Q: The target is a nuclear transport factor 2 family protein from Ferrimonas, with this sequence: MSPTPQVAHVDPAALLLRRFVALYQQLDHGQLHRLGEVYHPQISFIDPLHRVEGLPALTHYFDGLYRRLKQCRVQIHDQLVQGDQAALYWTMEFNHPSLNHGDTVRLEGHSHLKFGALIHYHRDYFDAGQMLYEQLPLLGSVIRRVKLRVAP

The starting minibinder is: SEEDEEAIARLSPKAAAQLAKLKKIFADARANPETTGAMLFFDVLEFLRSFQDRFPESKGGEFTEDEVATIFTYAWKELAPMMAWFQNL

Predicted complex (target, then binder):
């Protein structure tokens, strides 16, 4: 009896995550119709800015988000998978005319996924507070005054 | 807080008008059930960026450093509980 190799293409979880990674690295306003290829209809999605339940609501949320983000690219660098859960680590680059003087904003974060045949839980982690702080003027006294007034 | 309230009370009429615009962004978001946290967050960032162009040191001196800090502090303190609230739903 020869041992059967553990090949990723026969593992349903590995196939799902490969599709998810491919979709997310191509995701923009024009690709939102494809979310159902990886997400369960009753997906629970959470990020630091919003929480939604269900695929129609998630599609609406992403539509609003990606309309505001120019030249958005997501690159997934690393993943850890165990059973029916995964952690994905990514960098998102985008442009917004009101951020970073219109230059590329780089945001690092990670996602916790739970899945069966499809992803039914997705939580993104990134530092939204730092994004707000970066809009403060780089004037010493003003920055110091804001920090003193917002500190506990 | 008392410090925040006194800082707001010291605003010039022009700075108070800017704060009123910022308050309206938050009020409109609370009144519209379709507004997401991300939409509000970016609206606030856009306002803050446009306000920064009017600093006294480089742009003709419309606002003092204290007025700028007061308006930025207001935005920060209004956004922080909102972000925590969304994560706990």
């Amino acid at each position: 009896m020869s041992p059967t190799p553990q090949v990723a293409h026969v593992d349903p979880a590995a196939l799902l995550l490969r599709r998810f990674v491919a979709l997310y690295q191509q995701l923009d306003h024009g690709q939102l119709h494809r979310l159902g290829e990886v997400y369960h209809p009753q997906i629970s999605f959470i990020d630091p800015l919003h929480r939604v339940e269900g695929l129609p609501a998630l599609t609406h949320y992403f539509d609003g988000l990606y309309r505001r983000l120019k030249q958005c690219r997501v690159q997934i660098h690393d993943q850890l998978v165990q059973g029916d859960q995964a952690a994905l680590y990514w960098t998102m680059e985008f442009n917004h005319p009101s951020l970073n003087h219109g230059d590329t904003v780089r945001l690092e974060g990670h996602s916790h996924l739970k899945f069966g045949a499809l992803i039914h839980y997705h939580r993104d982690y990134f530092d939204a507070g730092q994004m707000l702080y970066e809009q403060l003027p780089l004037l010493g006294s003003v920055i110091r005054r804001v920090k003193l007034r917002v500190a506990p | 807080s008392e410090e925040d309230e006194e800082a707001i009370a010291r605003l010039s009429p022009k700075a108070a008008a800017q704060l009123a615009k910022l308050k309206k962004i938050f009020a409109d978001a609370r009144a519209n059930p379709e507004t997401t946290g991300a939409m509000l967050f970016f609206d606030v960032l856009e306002f803050l960026r446009s306000f920064q162009d009017r600093f006294p040191e480089s742009k003709g001196g419309e606002f003092t450093e204290d007025e700028v800090a007061t308006i930025f502090t207001y935005a920060w303190k209004e956004l922080a509980p909102m972000m925590a609230w969304f994560q706990n739903l």

A: Every structure and binding outcome here is computed, not measured.

Q: Does the binder change Glu57Asn/Glu65Ala/Met83Leu improve or worsen binding?

A: Neither; the prediction looks neutral, so the start remains the running best. Ala65 gives up a hydrogen bond to target Ser141 and contact with Val142. Met83 rests against target Leu49 and Ala128, whereas leucine only grazes Phe126, Ala128 and Leu132. Position 57 makes no lasting contact. The binder also shifts, obscuring each mutation's effect.

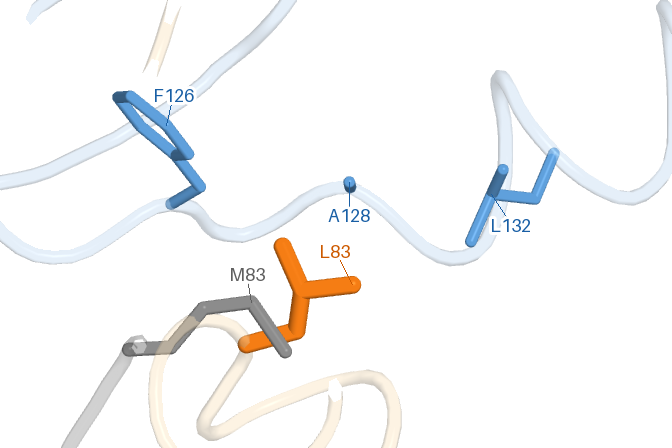
Met83Leu near target Phe126, Ala128 and Leu132, with the old binder overlaid on the new pose, the old side chain gray, the new orange and target residues blue. Throughout, dashed lines are the polar contacts of just the one model drawn; the text goes by what most predictions agree on, which may be fewer bonds.

Q: Phe86Tyr: keep or toss, binding-wise?

A: Keep; predicted binding improves, making this the running best. In the binder's fourth helix, phenylalanine lies against target Leu49 and His50. Tyrosine instead meets Ile46, Asp47 and Pro48, and hydrogen-bonds to Arg123 and the Asp124 backbone. Its hydroxyl probably helps by giving the ring a polar anchor.

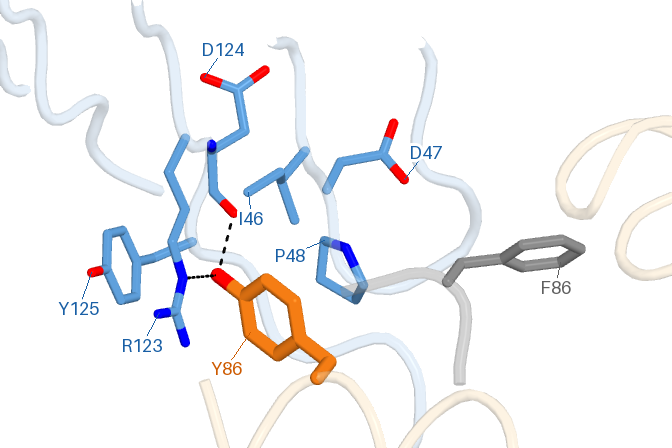
Phe86Tyr, overlaid on the new pose, with target Ile46, Asp47, Pro48, Arg123 and Asp124.

Q: Give a verdict on Met83Leu alone: tighter, looser or the same?

A: Tighter, by prediction, and it joins the running best. With Tyr86 present, methionine only skims the target, while leucine settles against target Leu49, plausibly a better hydrophobic fit. Binder Tyr86 also gains a backbone hydrogen bond with target Arg51. Earlier, the accompanying mutations or the absence of Tyr86 may have hidden this benefit.

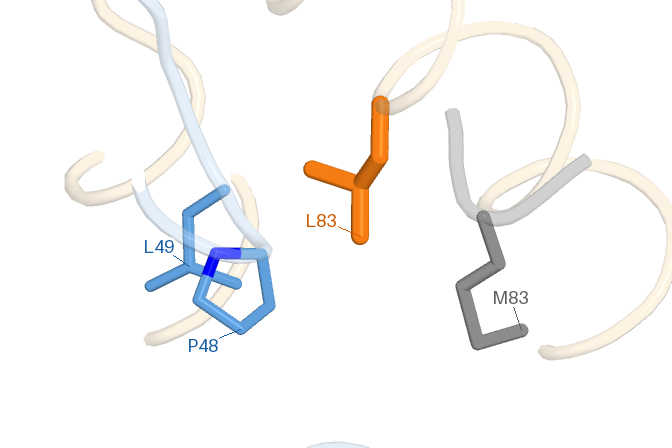
Met83Leu, overlaid on the new pose, with target Pro48 and Leu49.

Q: What does Met39Asp/Arg49Val/Leu89Asn do to affinity?

A: It raises predicted affinity, and all three carry forward. In the third helix, Asp39 forms a salt bridge with target Arg68, which methionine only brushes. Val49 trades arginine's contacts with target Ser98 and His101 for nonpolar contact with Leu136. Terminal Asn89 loses faint contacts with target His50 and Arg51. Charge pairing and hydrophobic packing could both help, but neither is isolated.

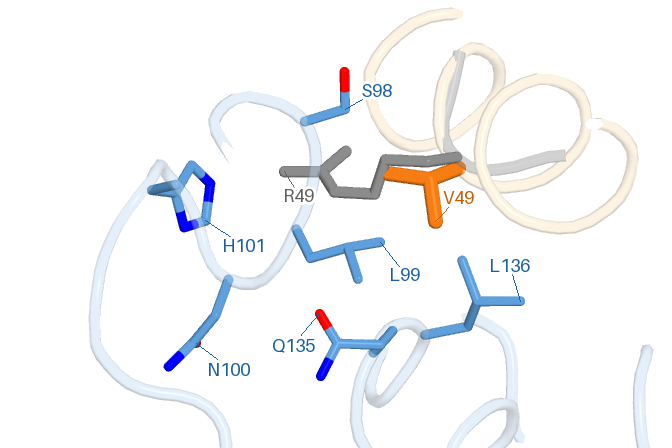
Arg49Val with target Ser98, His101 and Leu136.

Q: Would Thr35Gln tighten or loosen the grip on the target?

A: Likely neither, the prediction says, so Thr35 stays. This loop position goes from no stable contact to a light touch on target His50. The salt bridge from binder Asp39 to target Arg68 disappears, suggesting it is not essential.

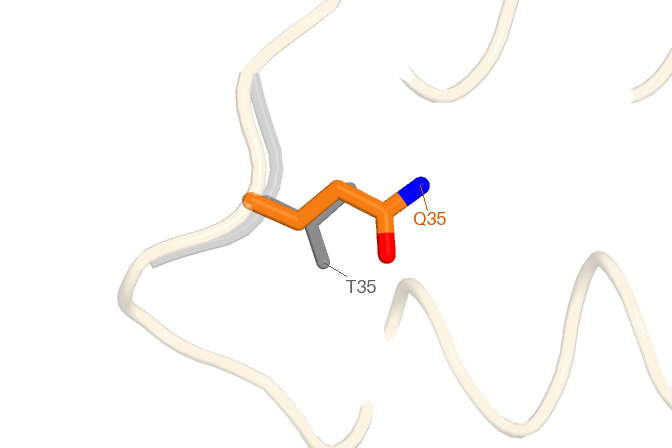
Thr35Gln, with no target residue close enough to draw.

Q: Can you tell me whether Gln87Leu improves or worsens binding?

A: It worsens predicted binding, so Gln87 stays. Near the end of the fourth helix, glutamine touches target Pro48 and hydrogen-bonds to the Asp47 backbone. Leucine spreads across target Pro48, Leu49 and His50 but cannot make that bond. This loss may explain the drop, along with binder Leu83 leaving target Leu49 and binder Tyr86 losing its backbone bond.

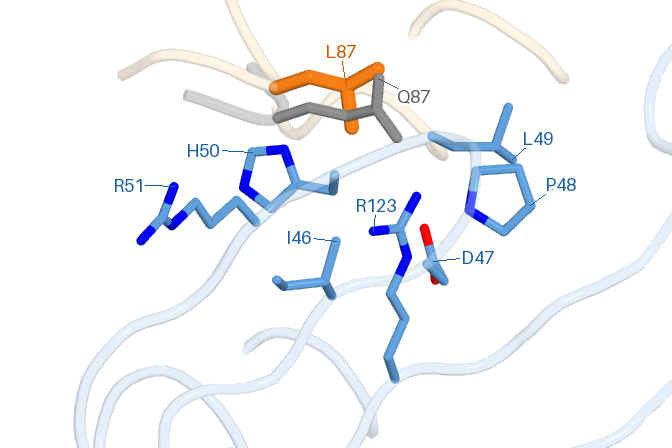
Gln87Leu with target Asp47, Pro48, Leu49 and His50.

Q: Gly37Val/Asp39Trp/Val49Ser: keep or toss?

A: Toss; modelled binding is far worse. Val37 loses glycine's backbone hydrogen bond to target His50, perhaps because a side chain crowds that approach. Trp39 reaches across the target helix from His60 to Arg68, but binder positions 39 and 46 lose their salt bridges to Arg68. Small, polar Ser49 lets go of target Leu136. No single mutation can be blamed.

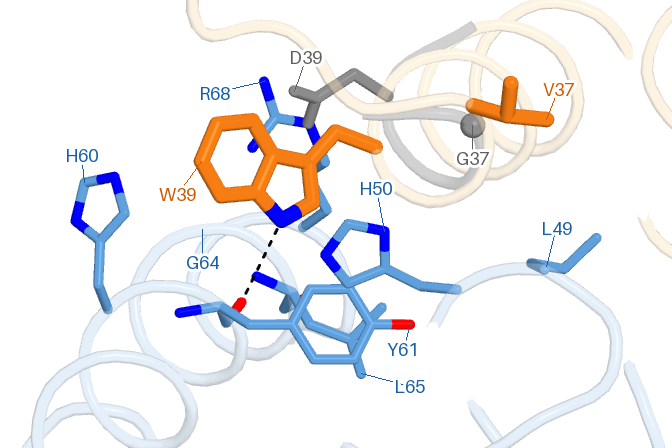
Gly37Val/Asp39Trp with target Leu49, His50, His60, Tyr61 and Arg68.

Q: Your verdict on Asp39Leu/Tyr86His: tighter, looser or the same?

A: Much looser in the prediction, so both are dropped. Leu39 exchanges the salt bridge with target Arg68 for contact with Gly64. His86 sits against target Pro48, without tyrosine's contact with His50 or backbone bond to Arg51. Binder Leu83 and Gln87 lose contacts too, so disruption at this helix end may contribute.

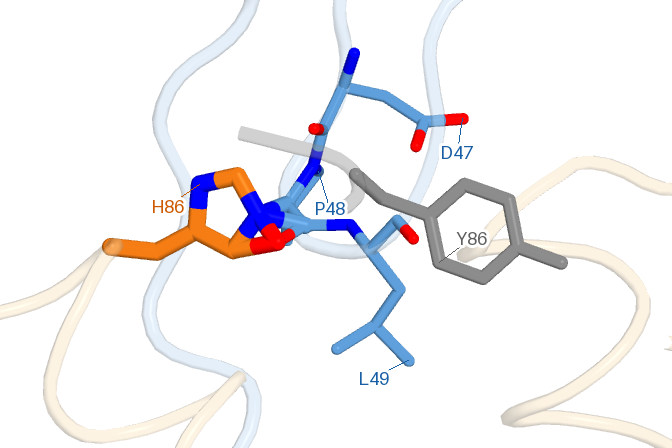
Tyr86His, overlaid on the new pose, with target Asp47, Pro48 and Leu49.

Q: What does Val49Gln/Glu65Asp/Asn88Ser do to affinity?

A: Nothing meaningful; computed affinity holds steady, and the running best stands. Position 49 moves from target Leu136 to Ser98. The shorter Asp65 keeps contact with target Ser141 and Val142 but loses a salt bridge to Arg145. Position 88 only grazes target Arg51 either way. New contacts elsewhere, with target Met131 and Gln135, may offset the losses.

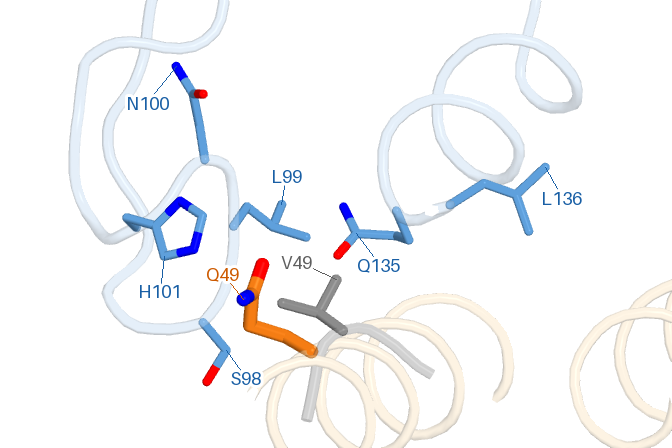
Val49Gln with target Ser98, Gln135 and Leu136.

Q: Would Pro56Arg/Trp76Leu tighten or loosen the grip?

A: It is predicted to tighten it, and this candidate becomes the running best. Arg56 brushes target Pro137, where proline makes no lasting contact. Trp76 lies against target Leu132 and Val146, whereas leucine only skims Leu132, Leu139 and Ile143. Binder Phe72 gains contact with target Leu138, but the contacts hardly explain the result. Removing a helical proline or a bulky ring might let the binder settle better.

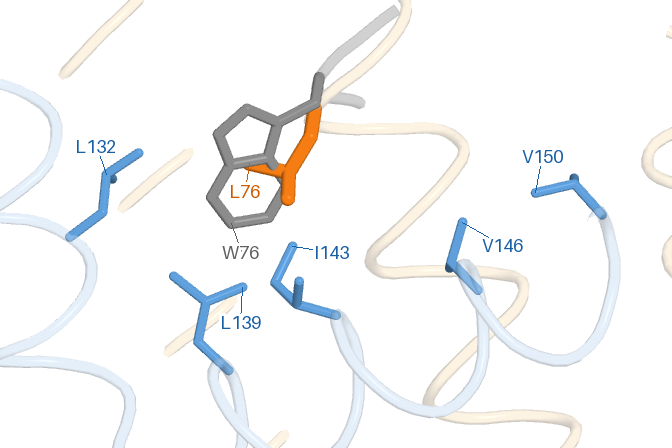
Trp76Leu with target Leu132, Leu139, Ile143 and Val146.

Q: Does Arg56Leu improve or worsen binding?

A: Neither; it is predicted to be neutral, so Arg56 stays. Leucine replaces a glancing touch on target Pro137 with packing against Leu138. Since such different side chains fare alike, arginine's charge is probably unimportant here.

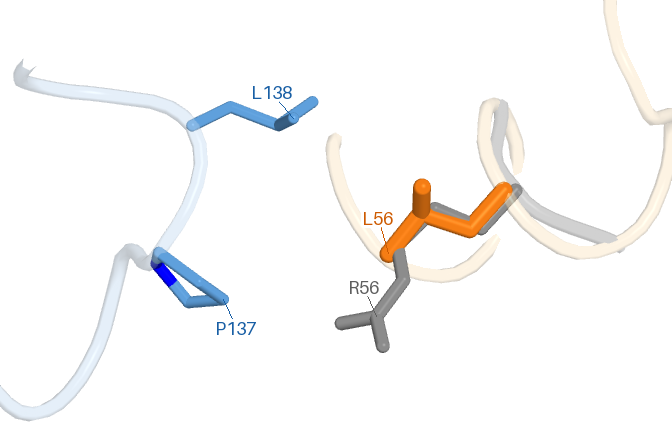
Arg56Leu with target Pro137 and Leu138.

Q: Gln87Trp: keep or toss, binding-wise?

A: Toss; predicted binding worsens sharply. Tryptophan retains glutamine's hydrogen bonds to target Asp47 and Arg51 and its contact with Pro48, and adds Ile46, so the local contacts do not explain the fall. Its bulk may strain the fit; farther away, binder Phe72 loses target Leu138.

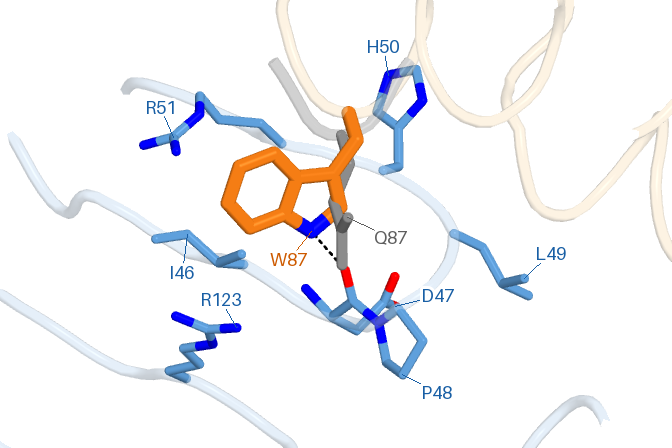
Gln87Trp with target Ile46, Asp47, Pro48 and Arg51.

Q: Give a verdict on Phe42Ile: tighter, looser or the same?

A: The same, as modelled, and Phe42 stays. From the third helix, its ring meets target Arg68, Leu69, Leu99 and Met131, while isoleucine reaches only Arg68. The ring's broad contact apparently matters less than it looks, at least when the replacement is hydrophobic.

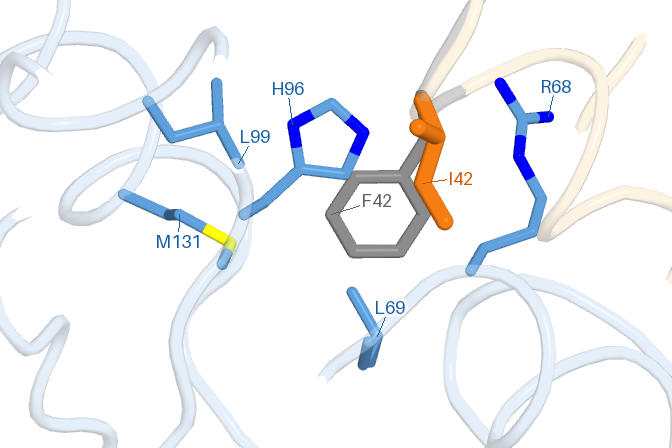
Phe42Ile with target Arg68, Leu69, Leu99 and Met131.

Q: What does Phe72Met do to affinity?

A: Predicted affinity holds steady, so Phe72 remains. This fourth-helix ring nestles among target Leu136, Leu138, Leu139 and Val142. Methionine keeps only Val142, but binder Leu76 now presses against target Leu139, possibly compensating on this greasy patch.

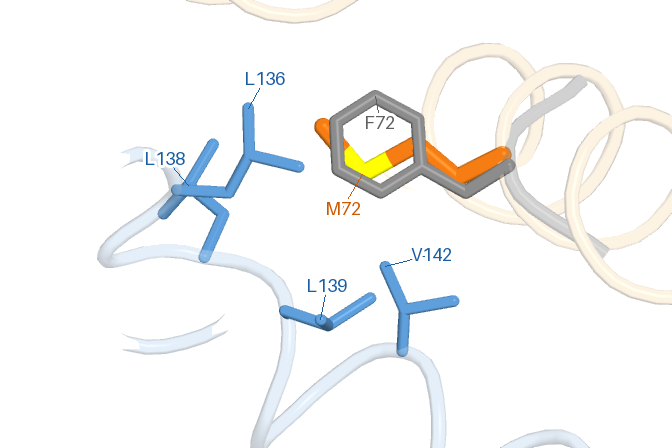
Phe72Met with target Leu136, Leu138, Leu139 and Val142.

Q: Would Glu2Asp/Ser12Gly/Leu22Val tighten or loosen the grip?

A: Neither is expected, and none carries forward. These positions lie in the binder's first helix, a loop and its second helix, with no stable target contact before or after, which probably explains the tolerance.

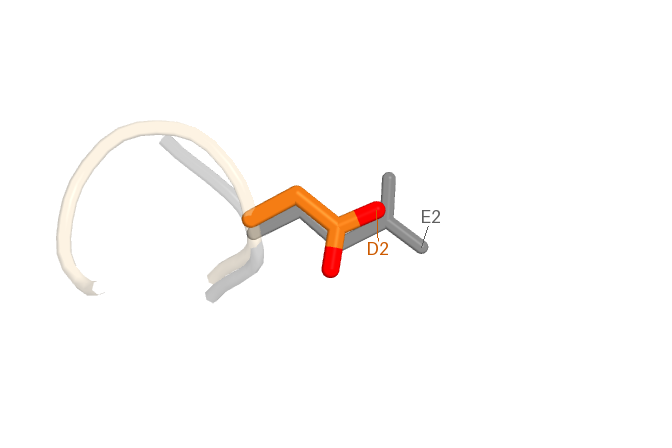
Glu2Asp, with no target residue near enough to show.

Q: Can you tell me whether Asp66Ala improves or worsens binding?

A: Neither; the prediction is about level, so Asp66 stays. Alanine reduces a fourth-helix salt bridge with target Arg145 to a slight touch. That charge pair may add little, or new contact between binder Leu76 and target Leu139 may make up for it.

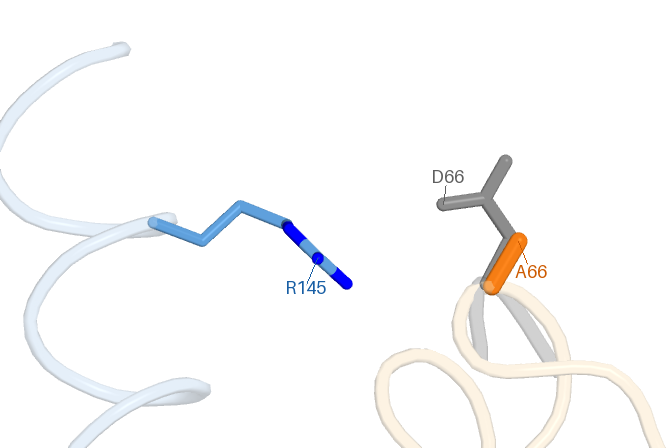
Asp66Ala with target Arg145.

Q: Which candidate is best overall?

A: The one carrying Met39Asp/Arg49Val/Pro56Arg/Trp76Leu/Met83Leu/Phe86Tyr/Leu89Asn. It is predicted to bind far better than the start, with a confidently modelled interface.

Its sequence is: SEEDEEAIARLSPKAAAQLAKLKKIFADARANPETTGADLFFDVLEFLVSFQDRFRESKGGEFTEDEVATIFTYALKELAPMLAWYQNN

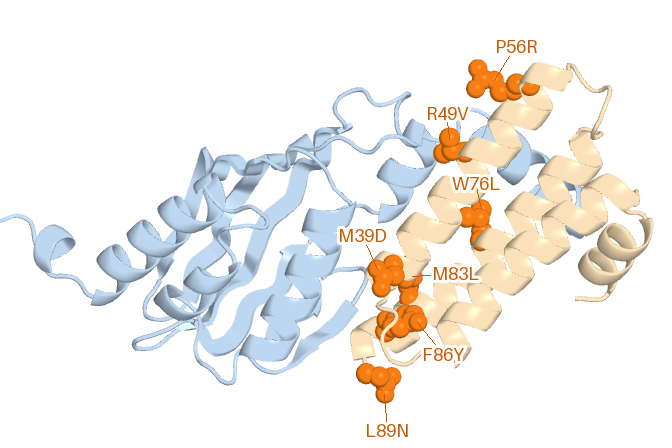
The whole final complex, with the target pale blue, the binder pale orange and side chains that differ from the start as orange spheres.

Q: What does this target want from a binder?

A: The predictions favor an interface carried by the binder's third and fourth helices. The clearest preferences lie at the end of the fourth, against target Asp47 to Arg51: hydrophobic leucine at 83, tyrosine at 86 and slim, hydrogen-bonding glutamine at 87.

In the third helix, the favored design has Gly37 beside target His50, and acidic Asp39, Asp43 and Glu46 around target Arg68. Binder Phe41, Phe42, Leu45, Val49 and Phe72 cover a hydrophobic surface that includes target Leu99, Met131, Leu132 and Leu136. Of these binder positions, 41, 43, 45 and 46 are supported by contacts alone. Isoleucine at 42, methionine at 72 and alanine at 66 are each tolerated, and leucine at 76 is favored together with replacing Pro56.

The predictions argue against leucine or tryptophan at 87, and against combinations that put a hydrophobic residue at 39 while replacing Gly37 and Val49, or Tyr86. Touching more of the target does not by itself improve predicted binding.